# Binding the sheet face of ribosomal protein bS6

The binder covers a sheet on bS6, the small ribosomal subunit protein from Buchnera aphidicola subsp. Baizongia pistaciae. Hydrophobic side chains fill the middle of this surface, with loops and charged residues around them. The 63-residue minibinder lays its second and third helices across it.

Target sequence: MRHYEIILLIHPDCSEKLPIMIEKFKKLVIGYKGRIHRLEDWGRRQLAYSINKLHKAHYFLMNIEVPSNCIQDLSNTFRYDDLVIRNIIMHVKKSVTEISPMLKSKEDKLDKKDRVVVS

Starting binder: DDEFEEEEEEEEEVDEEALEVFDQVIAVLEEFLKKSKNGAYYYYKRLLRRLRARRRYYRRKLQ

The predicted pose of the binder on its target:
């Protein structure tokens, strides 16, 4: 098991299909007995320069823990998905497990139950 | 930190398209840092530093 950071640039006009795509990617990871440590949806953002005549893309970042043979399948999945404009998969020493600022409010909501009482 | 786990099996394909991903994400992070405060600032700054270092490394490999 190794940790990877993945960045996806996805076609900006395909927001209806994004949940299906992400579930496909998640199922692949889970099928290899992997873990998804973080998934960040940065939304649709302006490109610094155009790619494929597009001026925007949808940005996703993922931190996963999978066996290295899973990475080949992930790479192929991204490469052959028409909606994934660009991708990169990077080996990292450990996934970011910190709750990002954008997700912190959700964890605070869970904290209100009796499960976790922290100051 | 100078642990060199052999990453040859990673098959990180680095080409011009991969460098484009770095360019685009770095630009977005630079904008995030202008607007970010507190913990968000440190989170994005750390990510930005890592991505800039990786882009520099891969640019050298393509040269």
């Amino acid at each position: 098991m190794r940790h990877y950071e993945i960045i996806l640039l996805i076609h900006p006009d395909c927001s209806e299909k994004l949940p299906i795509m992400i579930e496909k990617f998640k199922k692949l990871v889970i099928g290899y007995k992997g873990r998804i440590h973080r998934l960040e949806d940065w939304g649709r953002r302006q490109l610094a320069y155009s790619i494929n005549k597009l001026h925007k893309a949808h940005y996703f970042l993922m931190n996963i823990e999978v066996p290295s043979n899973c990475i080949q399948d992930l790479s192929n999945t991204f490469r052959y998905d028409d909606l994934v404009i660009r991708n990169i998969i990077m080996h990292v020493k450990k996934s970011v497990t910190e709750i990002s600022p954008m997700l912190k409010s959700k964890e605070d909501k869970l904290d209100k139950k009796d499960r976790v009482v922290v100051s | 930190d100078d642990e060199f786990e052999e990453e040859e099996e990673e098959e990180e394909e680095v080409d011009e398209e991969a460098l484009e991903v770095f360019d685009q994400v770095i630009a977005v992070l630079e904008e995030f840092l202008k607007k970010s405060k507190n913990g968000a600032y440190y989170y994005y700054k750390r990510l930005l530093r890592r991505l800039r270092a990786r882009r520099r490394y891969y640019r050298r490999k393509l040269q």

All structures and outcomes here are computed predictions, not laboratory measurements. Substitutions are always in the binder, and each design is built on and compared with the reference, the best design so far.

## The central sheet and its neighboring loop

What happens with V25A in the second helix and S36Y in the loop after it?

Predicted binding is stronger, and both substitutions enter the reference. Binder V25 touches target I7, W42 and Y59, whereas alanine keeps only I7. Binder L47 now reaches target L61, and binder Y43 hydrogen bonds to target R38. A smaller side chain may let the helices settle closer, although S36Y, which makes no lasting contact, could also contribute.

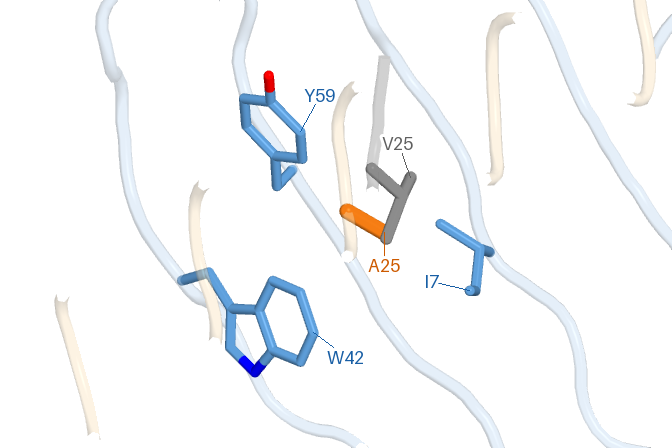
V25A beside target I7, W42 and Y59, with the old side chain gray, the new one orange and target residues blue. Each close-up shows one of several predicted models, with close polar atoms joined by dashes; the text follows the consensus of the predictions, so the two can differ.

How does V21T/K37R/R54H compare?

It comes out behind in the prediction. Threonine at binder position 21 keeps target R86 and I88 but loses I7 and N87, perhaps because a hydroxyl suits this hydrophobic spot poorly. Binder H54 stays against target M90 without arginine's hydrogen bond to the target H91 backbone. Binder position 37 remains off the interface, and the binder shifts.

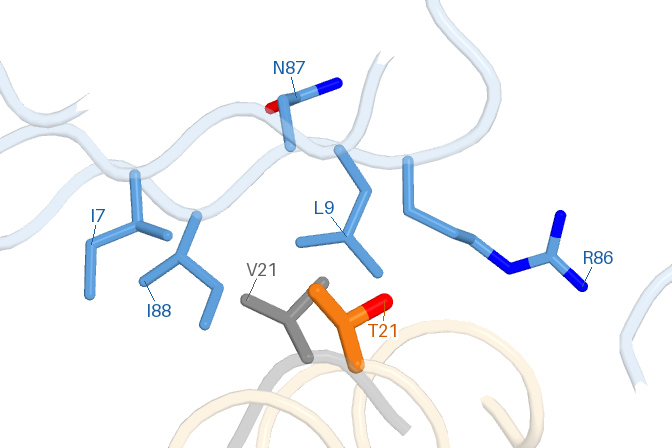
V21T with target I7, L9, R86, N87 and I88.

What follows from E20V/Q24V/K37W?

Predicted affinity falls sharply. Binder E20 gives up its salt bridge to target R86. Binder Q24 hydrogen bonds to the backbone of target A48 and Y49, while valine merely touches target L47 and Y59. Binder W37 finds no partner, and the binder moves. Removing both polar links together may explain the loss.

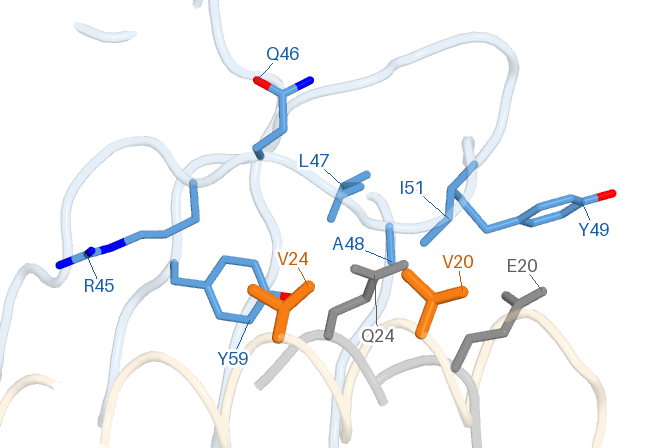
Q24V and E20V near target L47, A48, Y49, I51 and Y59.

How does E12I/V28W/R54N fare?

It is predicted to destabilize the complex. In a binder loop, I12 trades target I88 for Y4 and H91. In the second helix, W28 retains target W42 and R45 but loses Y59, and binder N54 lacks the bond to the target H91 backbone. The binder repositions and its F32 leaves target W42 and R45, possibly crowded out by the tryptophan.

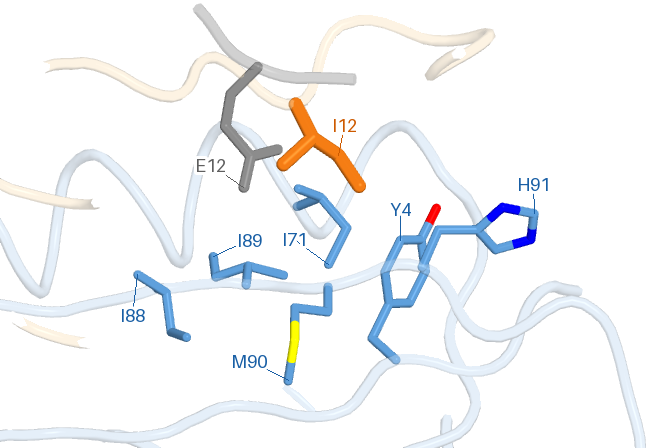
E12I with target Y4, I88, I89 and H91.

What do the adjacent substitutions Q24W/A25S do?

Predicted binding is weaker. Binder W24 covers much the same patch as glutamine and still bonds to the target Y49 backbone, but no longer to A48. Binder S25 only grazes target I7, which alanine contacts. The missing bond or the hydroxyl in hydrophobic surroundings could be responsible.

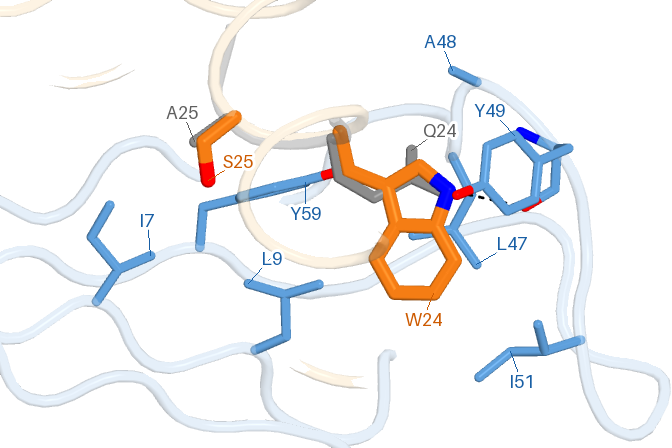
Q24W and A25S among target I7, L9, A48, Y49 and Y59.

Where does E20Y/D23F/L47H land?

It comes out far behind in the prediction. In the reference, binder E20 pairs with target R86, binder D23 hydrogen bonds to target Y49, and binder L47 rests against target W42 and L61. The new design cannot be placed reliably, so its contacts are unknown and no single substitution can be blamed.

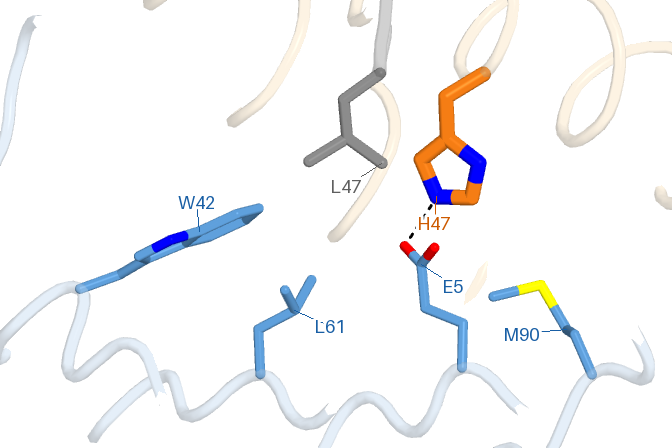
L47H with target E5, W42, L61 and M90.

## The edges of the sheet and the flanking loops

What is the effect of E12D/R54Q?

Predicted affinity falls. Binder Q54 keeps target M90 but loses the hydrogen bond to the H91 backbone. Binder D12 gains a bond to that backbone while leaving target I88. Binder Y44 also loses its bond to target E40, and binder L51 parts from target M90, which suggests a less well seated third helix.

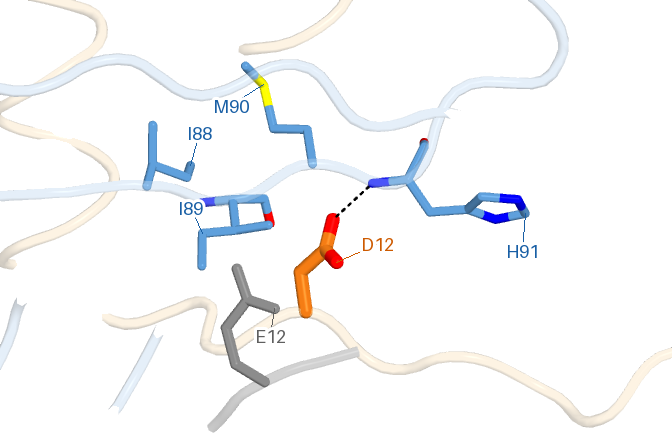
E12D beside target I88, I89, M90 and H91.

How does the complex respond to E3D/G39A/Y44W?

The design comes out slightly ahead in the prediction and becomes the reference. In the third helix, Y44 hydrogen bonds to target E40. Tryptophan gives up that bond but spreads across target E40, W42, P101 and M102. Binder D3 and A39 have no persistent contacts, so the broader ring is the likeliest contributor, though it is not tested alone.

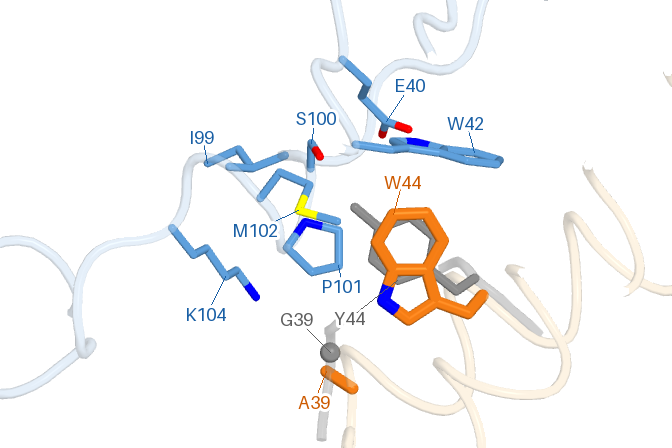
Y44W and G39A with target E40, W42, I99, P101 and M102.

What about E5D/E8G/L51Y?

Predicted affinity is essentially unchanged, and the reference stays. Binder Y51 preserves leucine's contacts with target I7 and M90, adds L61 and hydrogen bonds to target E5. Binder D5 pairs with target K93, while binder G8 stays unengaged. Tyrosine appears to fit, but the added contacts bring no net gain.

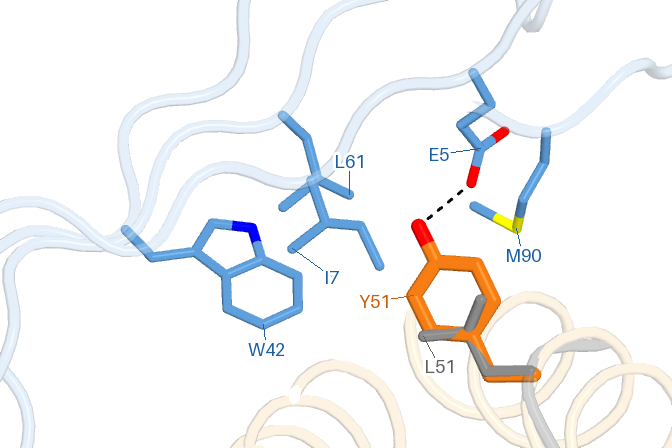
L51Y among target E5, I7, W42, L61 and M90.

What results from E5D/F22L/Q24G?

The design is about level in the prediction and is not kept. Glycine removes binder Q24's hydrogen bonds and nearly all its contact with the target. Binder L22 holds target I88 but loses M90, and binder D5 only brushes target K93. Binder V21 gains target L9, yet the contacts do not explain why so much can go at no apparent cost.

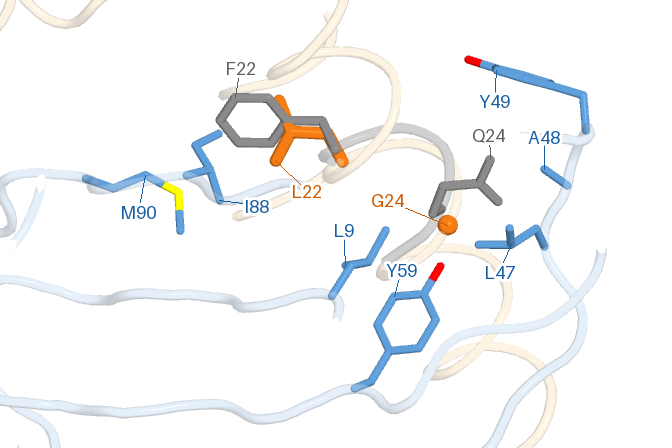
Q24G and F22L with target A48, Y49, Y59, I88 and M90.

## The surface beneath the third helix

How does E7N/R54W turn out?

Predicted binding is about the same, so the reference stands. Binder W54 lies against target E5, M90 and V92 without bonding to the H91 backbone. In the first helix, N7 bonds to that backbone, replacing glutamate's contact with target K93. These gains may offset the loss of arginine's bond.

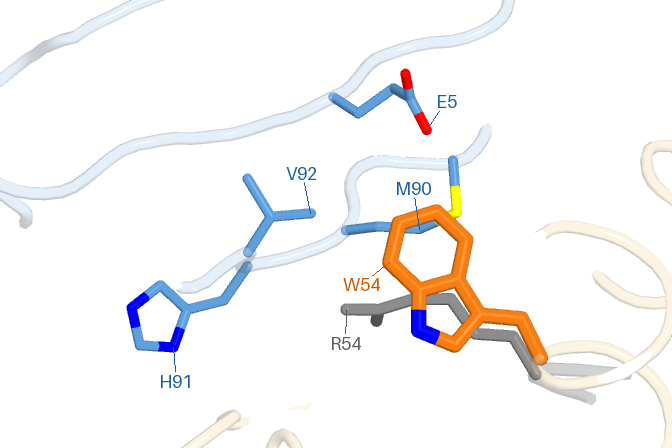
R54W beside target E5, M90, H91 and V92.

What does A40I/L47V/R54L, all in the third helix, produce?

It is predicted to destabilize the complex greatly. Binder I40 extends from target P101 to M102 and K109, but the shorter V47 no longer reaches target W42 or L61, and binder L54 scarcely meets target M90. Binder Y43 also loses target R38. Extra contact at the start of the helix seemingly cannot make up for the losses along it.

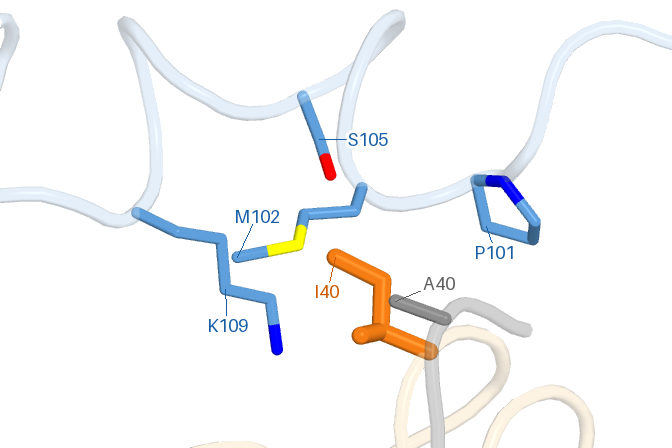
A40I with target P101, M102, S105 and K109.

How does F22Y/W44M/R54I perform?

Predicted binding is much weaker. Binder M44 leaves the site formed by target E40, W42, P101 and M102 and touches V117 instead. Binder Y22 loses target M90, and binder I54 lacks the bond to target H91. The binder sits differently, and its salt bridges to target R86 break. Losing the tryptophan anchor is a plausible cause, though not an isolated one.

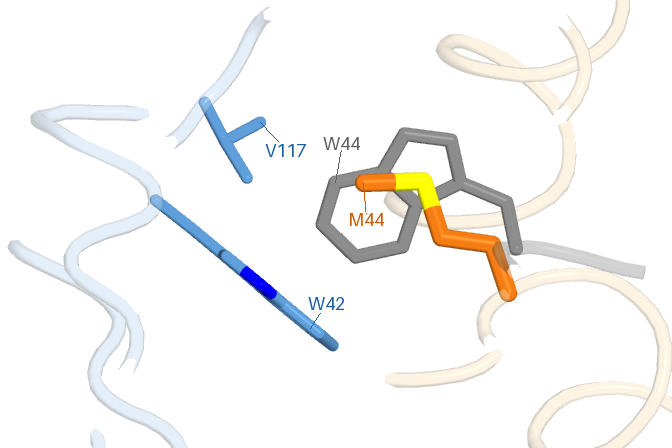
W44M with target W42 and V117, the old binder overlaid on the new pose.

What comes of E5D/E12D/L47K?

Predicted affinity rises, and all three substitutions join the reference. Binder K47 keeps leucine's contacts with target W42 and L61 and adds a salt bridge to target E5, despite the nearby positive charge of target R38. Binder D5 pairs with target K93, and binder D12 bonds to the target H91 backbone. Both aspartates appear in earlier designs that do not improve, which points, without proof, to lysine's long hydrocarbon stem and charged tip.

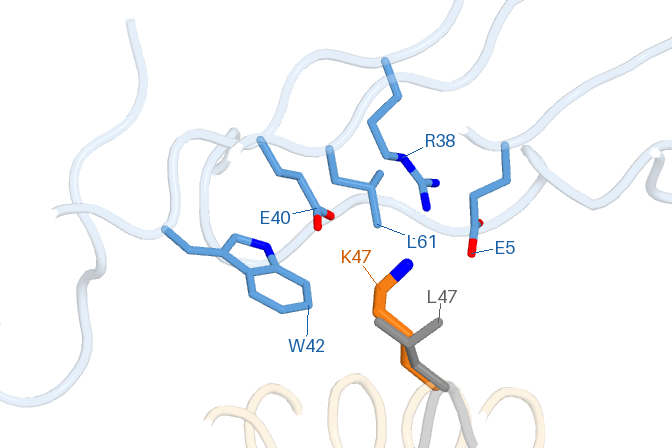
L47K among target E5, R38, E40, W42 and L61.

## The surface beneath the second helix

What happens when Q24G/R54Q is introduced?

The design comes out behind in the prediction. Binder G24 loses the backbone bonds to target A48 and Y49, binder Q54 loses the one to target H91, and the binder slides. Since Q24G is tolerated in an earlier design, the cost may come from R54Q or from releasing both sides of the interface at once.

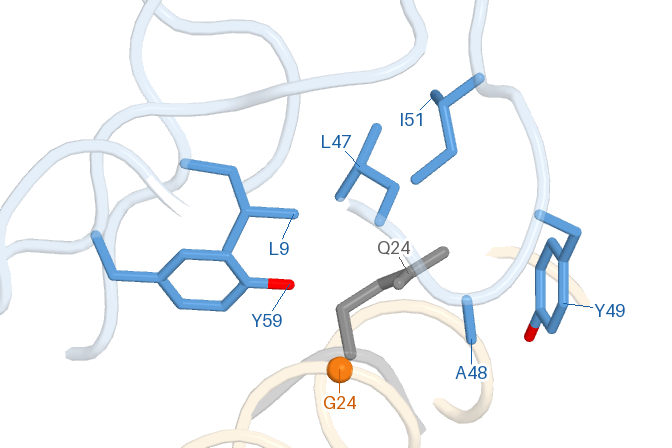
Q24G near target L9, L47, A48, Y49, I51 and Y59.

Where does E20Q/K35Y/R54V stand?

Predicted affinity holds roughly steady, and the reference is retained. Binder Q20 stays against target Y49 and replaces the salt bridge to R86 with a hydrogen bond. Binder Y35 and V54 only skim target K109 and M90, respectively. Neither the charge of binder E20 nor the bond from binder R54 to target H91 seems indispensable here.

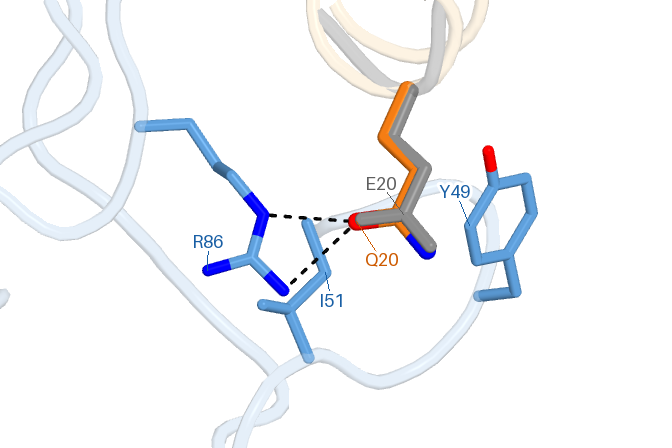
E20Q with target Y49, I51 and R86.

What is the result of E11W/D23F/L29W?

Predicted affinity falls steeply. The substitutions replace binder E11, which pairs with target R2, binder D23, which bonds to target Y49, and binder L29, which leans on target W42. No dependable arrangement emerges for the new side chains. Both designs that cannot be placed share D23F, making it a suspect, although it never appears alone.

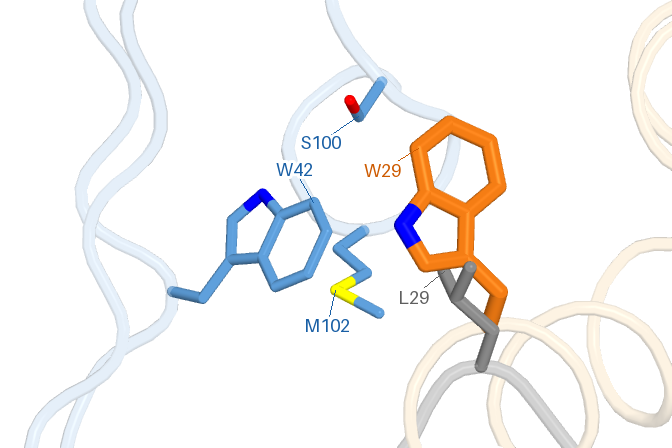
L29W with target W42, S100 and M102.

## The whole interface

The best design carries E3D/E5D/E12D/V25A/S36Y/G39A/Y44W/L47K. It comes out far ahead of the starting binder in the prediction, and its interface is modelled with confidence.

Final binder: DDDFDEEEEEEDEVDEEALEVFDQAIAVLEEFLKKYKNAAYYYWKRKLRRLRARRRYYRRKLQ

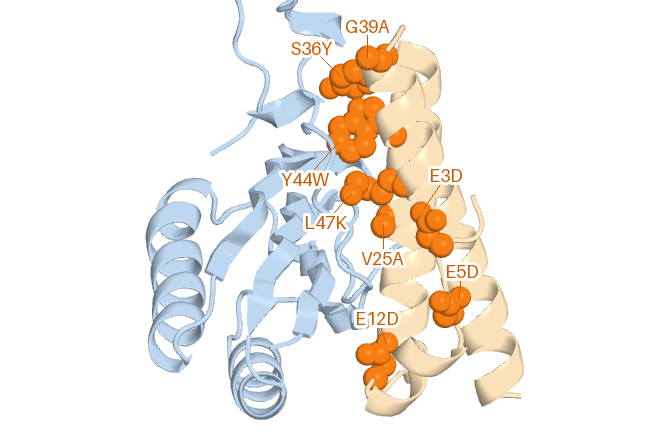
The final complex, with the target pale blue, the binder pale orange and side chains that differ from the start as orange spheres.

The predictions favor hydrophobic cover over target I7, W42, I88 and M90, supplied by binder V21, F22, a small A25, V28, L29, F32 and L51. On the third helix, they favor tryptophan at 44, spanning target W42, P101 and M102, alongside binder Y43, which bonds to target R38 and E40. At binder position 47 they favor a side chain long enough to reach target W42 and L61, with lysine also pairing with target E5.

At the rim, the favored designs keep a polar partner for target R86 at binder position 20 and aspartate at 23 for target Y49. Binder Q24 and R54 bond to the target backbone. Each can be replaced in some combinations, but no design replacing either comes out ahead in the prediction.

Because the substitutions come in groups, the warnings are tentative. The predictions disfavor hydroxyl groups at binder positions 21 and 25, valine or tyrosine at 20, phenylalanine at 23, tryptophan at 28 or 29, methionine at 44, and valine or histidine at 47.